# Side-chain replacements in a minibinder against a methionine sulfoxide reductase

## Sequences and binding site

The target is peptide-methionine (S)-S-oxide reductase from Bacteroidota: MKKIGFGGGCHWCTEAIFQALHGVELVEQGWISSVSPYDTFSEAVIVHFTKDINLEVLIEVHLLTHSSASAHSMRDKYRSAVYYFDDNDKAVIESVIGKLALENDTSYITQVLPFVDFRLNSENYLNYYKKDKHKPFCLTNINPKLTAIRKKFGQQVRTDF

The starting design is a 70-residue minibinder: RTERERRRENRRQLERALRFAERNGGNPNMRKIAAMVRELLAMDLDADFAEMALMMVIDMIREVVEAANQ

Backbone model:
Amino acid sequence: MKKIGFGGGCHWCTEAIFQALHGVELVEQGWISSVSPYDTFSEAVIVHFTKDINLEVLIEVHLLTHSSASAHSMRDKYRSAVYYFDDNDKAVIESVIGKLALENDTSYITQVLPFVDFRLNSENYLNYYKKDKHKPFCLTNINPKLTAIRKKFGQQVRTDF
Amino acid sequence: RTERERRRENRRQLERALRFAERNGGNPNMRKIAAMVRELLAMDLDADFAEMALMMVIDMIREVVEAANQ
Repeated sequence: MKKIGFGGGCHWCTEAIFQALHGVELVEQGWISSVSPYDTFSEAVIVHFTKDINLEVLIEVHLLTHSSASAHSMRDKYRSAVYYFDDNDKAVIESVIGKLALENDTSYITQVLPFVDFRLNSENYLNYYKKDKHKPFCLTNINPKLTAIRKKFGQQVRTDF
Repeated sequence: RTERERRRENRRQLERALRFAERNGGNPNMRKIAAMVRELLAMDLDADFAEMALMMVIDMIREVVEAANQ
């Protein structure tokens, strides 16, 4: 089982999106730090995944579901990033992003950063969509993103989510 | 700045955003934003999460206003 971090969206959106994917076994919601100058804690999830999902699909889902091509003045608290736990993954992730940038004719601002530390959010923030998918936040912000990934990734998205 | 001061300031800003969305409730996207902000205000959010949530709300409102001006 492998791990990868994703930041740049909101916790509840990003958590739900990855929980919806076949091959994703656990999504930890919280705050990640990296090396200087990215050593402040920023919004992220840690995704634990199996061979049933490709790393390329995970990265493409992230790029599709957050503002991955737009510089925001508040990016210090929700950096657009992919965080690797294994140094061997860095070049693979950079290659996937470059390929997708070409395919989509887009300049992604998403950074590829090493994992340093993680702070899990308290229980009352966790599994927000799973606990009640009819809340206004879920209807407004999460459901449209789930619809988009179902359209593009079909069988990779859980039918019962 | 203390945790308590940050939380109070973020709550004040969310309340301002709610009033704006309600005043503009002729737009259905503003009504959706208002419902979401009421949900957030009903929660006991820590300062870091509340600041992230406020930024998201501000961005959503900006997008609705810009779309209406096209």

The binder meets the target through its second and third helices and the loop between them. Helix 2 lies against target Y128, P136 and F137, and the loop rests on target Y125. Helix 3 covers target C10, H11, W12 and W31 and extends to M74, K77 and Y78.

All structures and outcomes below come from a structural model and are plausible predictions that no experiment has checked. Each mutant is built on and compared with the baseline, the best design up to that point, and every replacement is in the binder.

## The aromatic surface around target W12, Y125 and F137

F49L sharply decreases predicted affinity. In helix 3, binder F49 touches target H11, W12 and Y125, whereas leucine reaches only Y125. The binder loop's contacts also shift: L45 moves from target Y125 to W12, and D46 loses its side-chain hydrogen bond to Y125, although D44 gains a backbone one. A shorter, branched side chain may fit this aromatic recess poorly.

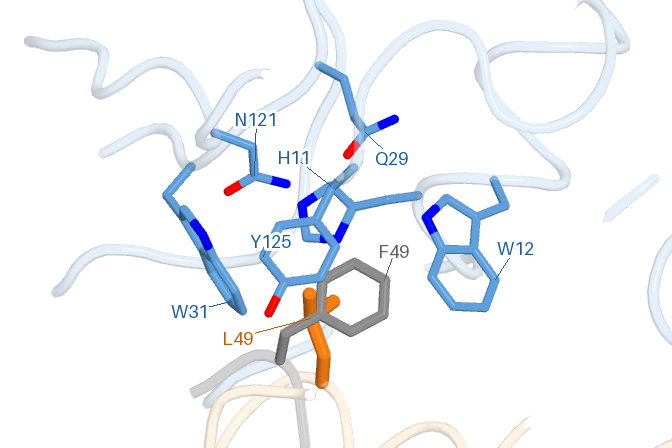
F49L is shown with the old side chain in gray, the new one in orange, and target residues including H11, W12 and Y125 in blue. Here and below, any dashes link polar atoms that lie close in one sampled model; the discussion ignores those that don't recur across predictions.

M36K is predicted to destabilize the complex severely. The helix 2 methionine lies against target F137, and with lysine the binder has no reliable placement. The cost of burying a charge beside that ring is a likely cause.

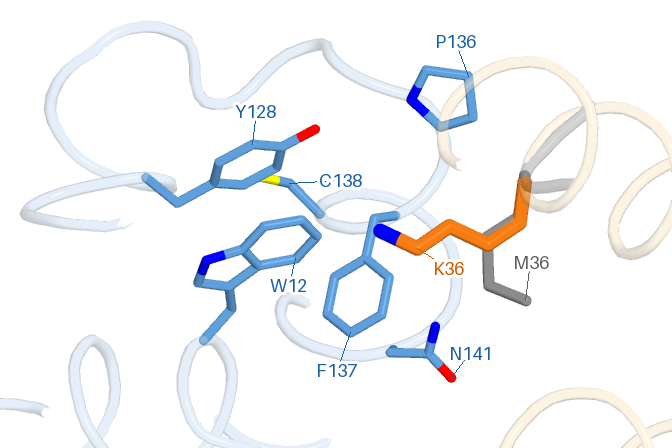
M36K is overlaid on the baseline pose near target W12, P136 and F137.

With L45K, computed binding goes down steeply. Binder L45, in the loop, provides a nonpolar surface for the ring of target Y125. Lysine is presumably a poor substitute, though the mutant's position is too uncertain to assign new contacts.

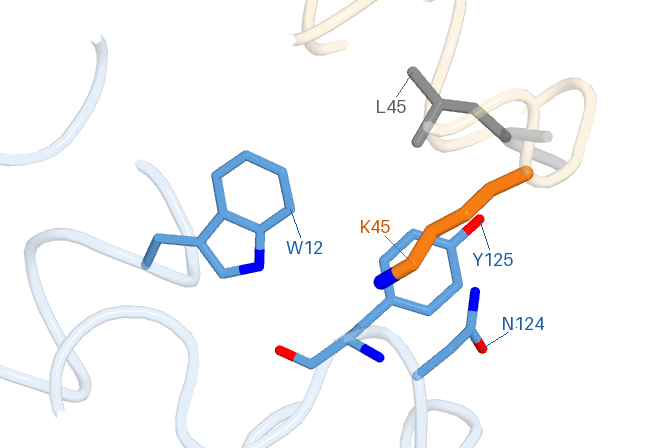
L45K is overlaid on the baseline pose beside target W12, N124 and Y125.

E39V causes a large decrease in predicted affinity. From helix 2, binder E39 hydrogen-bonds to target Y128 and the backbone of F137 while resting against P136 and F137. Valine keeps only the P136 contact. Its side chain cannot form either hydrogen bond, which probably accounts for much of the loss.

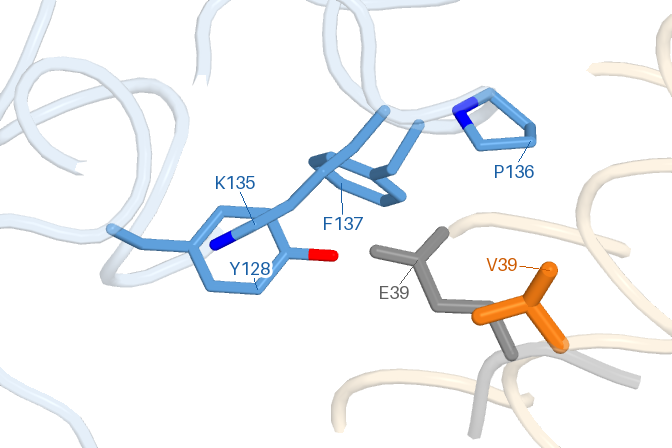
E39V is shown with target Y128, K135, P136 and F137.

M36R is predicted to destabilize the complex greatly. As with lysine, replacing the methionine that meets target F137 leaves no well-defined binding mode. The agreement suggests that this site tolerates a long, positively charged side chain poorly.

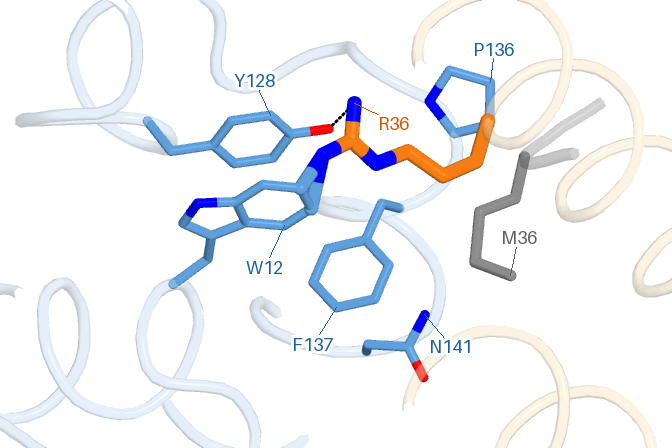
M36R is shown near target W12, P136 and F137.

## The edge at target M74 and Y78

M55I leaves computed binding essentially unchanged. Both side chains reach from helix 3 to target M74 and Y78, so this patch appears to accept either hydrophobic shape. The baseline keeps methionine.

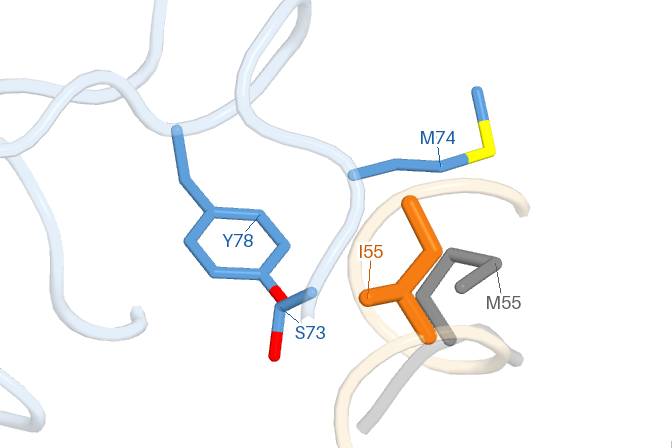
M55I is shown beside target S73, M74 and Y78.

## Binder helix 2 and the adjoining loop

For M36L+D44L+D46E, predicted affinity decreases sharply. In the baseline, binder M36 meets target F137, binder D44 only grazes target Y125, and binder D46 hydrogen-bonds to that tyrosine through both backbone and side chain. The mutant cannot be placed with confidence, and the loss cannot be assigned to any one replacement.

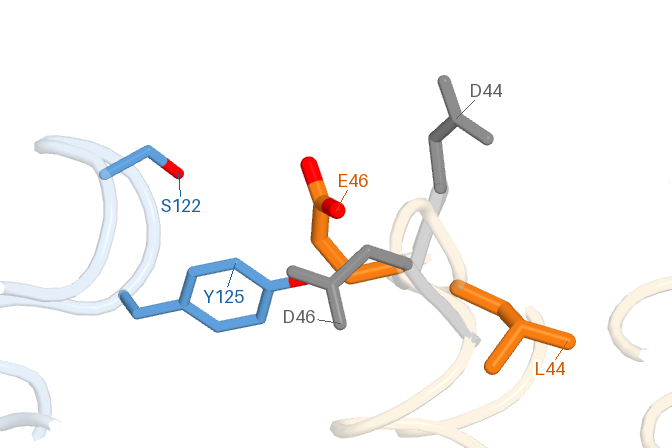
D44L and D46E are overlaid on the baseline pose near target S122 and Y125.

Computed binding goes down with E39W. Tryptophan still hydrogen-bonds to target Y128 and lies against K135 and P136, but it gives up glutamate's contacts with F137, including the backbone hydrogen bond. The larger ring apparently does not make up for them.

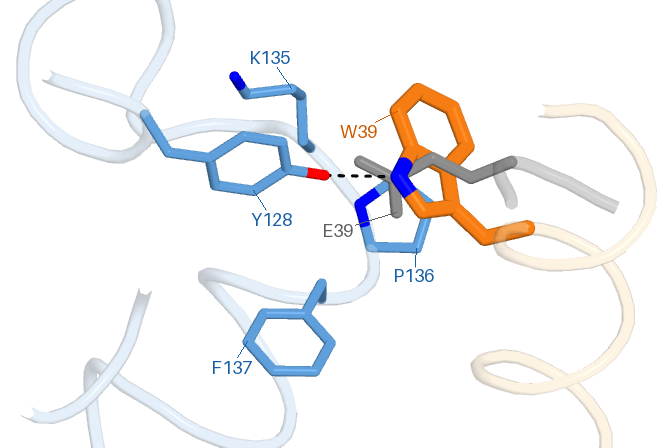
E39W is shown among target Y128, K135, P136 and F137.

E39D also decreases predicted affinity. Aspartate retains the charge, the hydrogen bond to target Y128 and the P136 contact, but it is one methylene shorter and no longer reaches F137. The series suggests that both hydrogen bonds matter: aspartate and tryptophan keep the one to Y128 and suffer less than valine, which keeps neither.

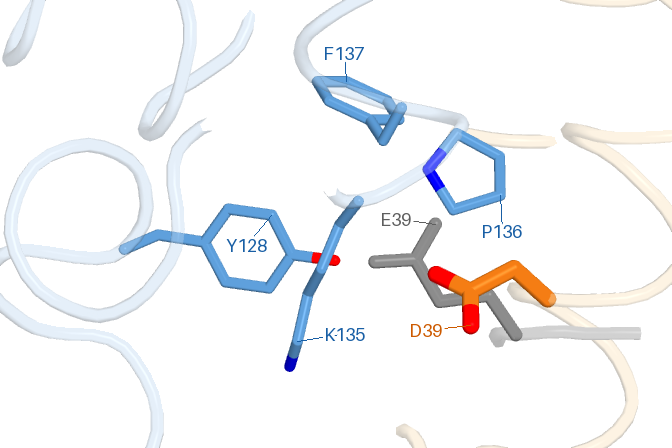
E39D is shown with target Y128, K135, P136 and F137.

M36V greatly increases predicted affinity. Where methionine touches only target F137, valine contacts P136, F137 and T140, although binder E39 loses its contact with P136. A compact nonpolar side chain may let helix 2 sit more snugly against this target helix. M36V is carried forward as the baseline.

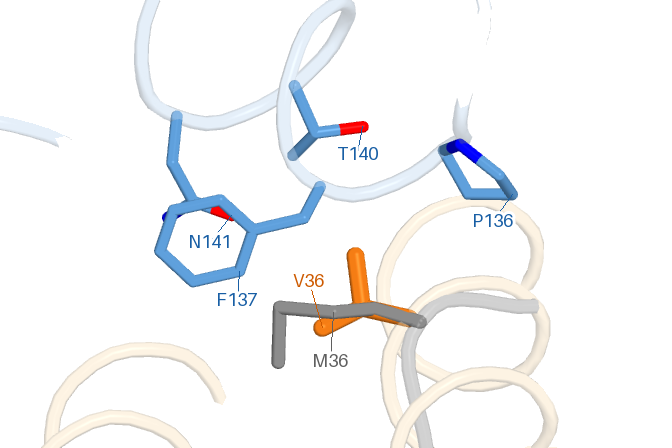
M36V is shown against target P136, F137, T140 and N141.

## Binder helix 3, from target W12 to R75

F49M has no appreciable effect on computed binding and is not retained at this step. Methionine keeps the contacts with target W12 and Y125 but loses H11, so an aromatic ring seems dispensable. Unlike leucine in the earlier baseline, it still reaches W12, which may explain why it is tolerated.

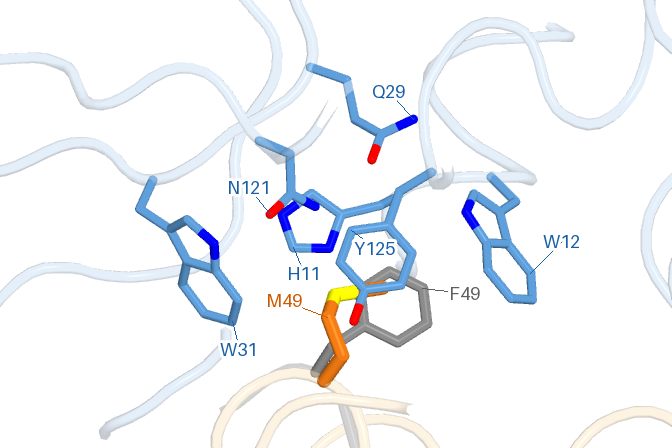
F49M is shown among target H11, W12, W31 and Y125.

A35L+F49V+M56A is predicted to destabilize the complex strongly. Binder L35 only brushes target P136, against which alanine sits well. Binder V49 retains target W12 and Y125 but loses H11, while binder A56 retains target F137 but loses C10. Looser packing overall is a plausible cause, though the individual effects are not separated.

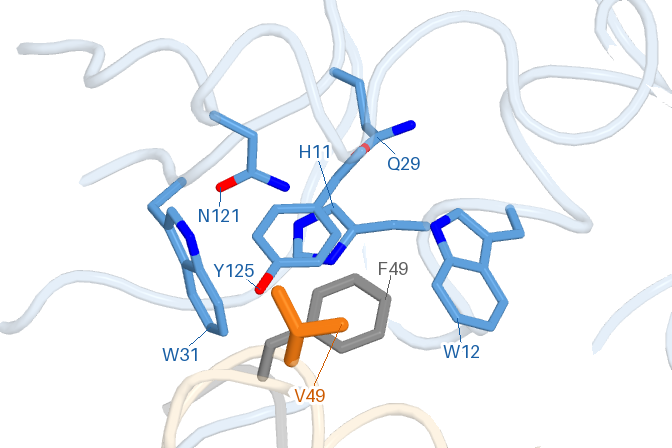
F49V is shown with target H11, W12, W31 and Y125.

With A53L, computed binding goes up. Alanine makes no persistent contact with the target, whereas leucine reaches both W12 and F137. It probably fills a hydrophobic gap between the two rings. A53L joins M36V in the baseline.

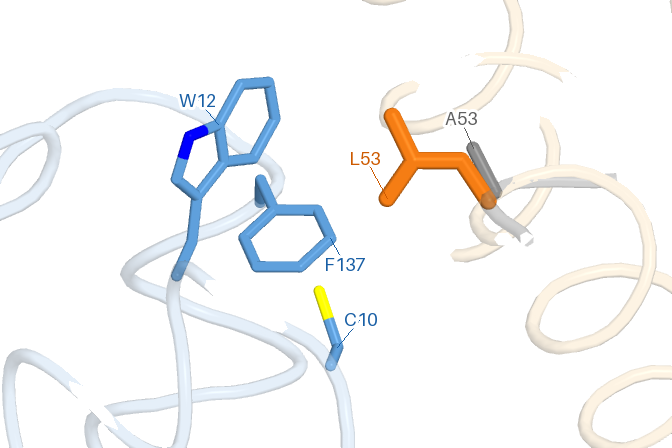
A53L is shown beside target C10, W12 and F137.

V36Y+E39K+F49Q brings a steep decrease in predicted affinity, and the binder's placement becomes unreliable. The mutant puts a bulky ring where valine meets target P136, F137 and T140, reverses the charge facing Y128, and sets a polar amide against W12 and Y125. Any of these could contribute.

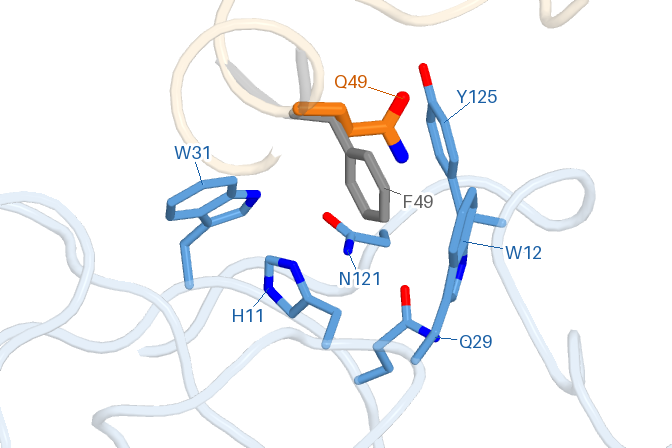
F49Q is overlaid on the baseline pose among target H11, W12, W31 and Y125.

R62N leaves predicted affinity about the same and is not kept. Binder R62 lies near the like charge of target R75, while asparagine makes no lasting target contact. Any repulsion that this relieves appears to cost little.

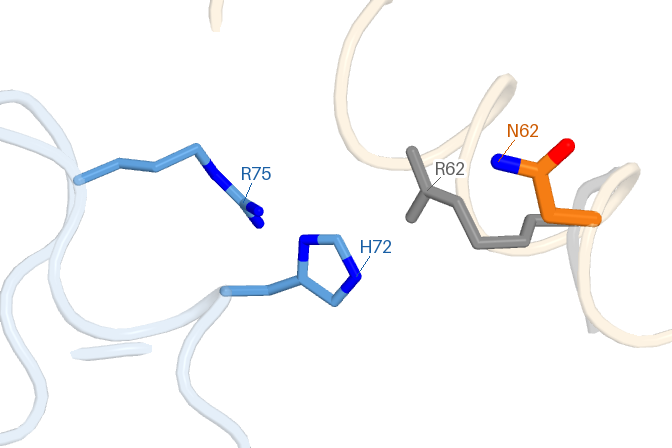
R62N is shown near target H72 and R75.

F49M+M56V+R62Q is predicted to stabilize the complex and becomes the baseline. Binder M49 keeps the contacts that phenylalanine has by now with target H11, W12, N121 and Y125, and adds W31. Binder V56 holds target C10 and F137 but releases N141, and binder Q62 removes the positive charge near target R75.

Elsewhere, binder M52 gains packing and a backbone hydrogen bond with target Y78, while binder V36 loses target T140 and binder D48 loses its salt bridge to target K77. F49M alone is neutral in an earlier baseline, as is the related R62N, but M56V is never tested alone, so the gain belongs to the combination.

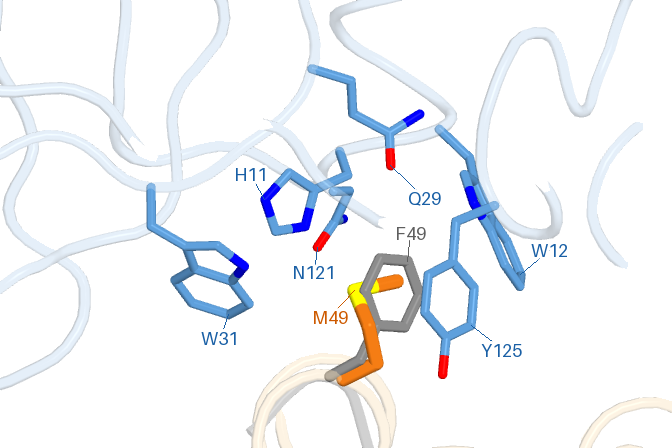
F49M is shown with target H11, W12, W31, N121 and Y125.

## The interface as a whole

The best design overall is M36V+F49M+A53L+M56V+R62Q, with a predicted affinity far above that of the start and a confidently modelled interface.

Its sequence is: RTERERRRENRRQLERALRFAERNGGNPNMRKIAAVVRELLAMDLDADMAEMLLMVVIDMIQEVVEAANQ

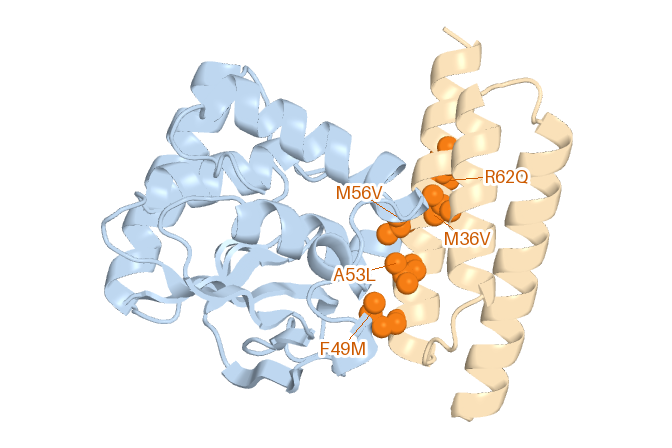
The final complex is shown with the target in pale blue, the binder in pale orange, and side chains that differ from the start as orange spheres.

The predictions favor a closely fitted nonpolar face over target W12, Y125 and F137. On the binder, this means a compact valine at 36, leucine at 53 to span W12 and F137, leucine at 45, and phenylalanine or methionine at 49. Binder M52 sits against target C10, H11 and W31 but is never varied. Position 55 accepts methionine or isoleucine, and valine at 56 is supported only in combination.

Among the binder's polar residues, glutamate is favored at 39, where it reaches both target Y128 and the F137 backbone. The final design also keeps binder D46 hydrogen-bonded to target Y125 and binder E51 paired with target K77, though neither is tested in isolation. The predictions argue against lysine or arginine at 36, lysine at 45, leucine at 49, and replacements at 39 that give up either hydrogen bond.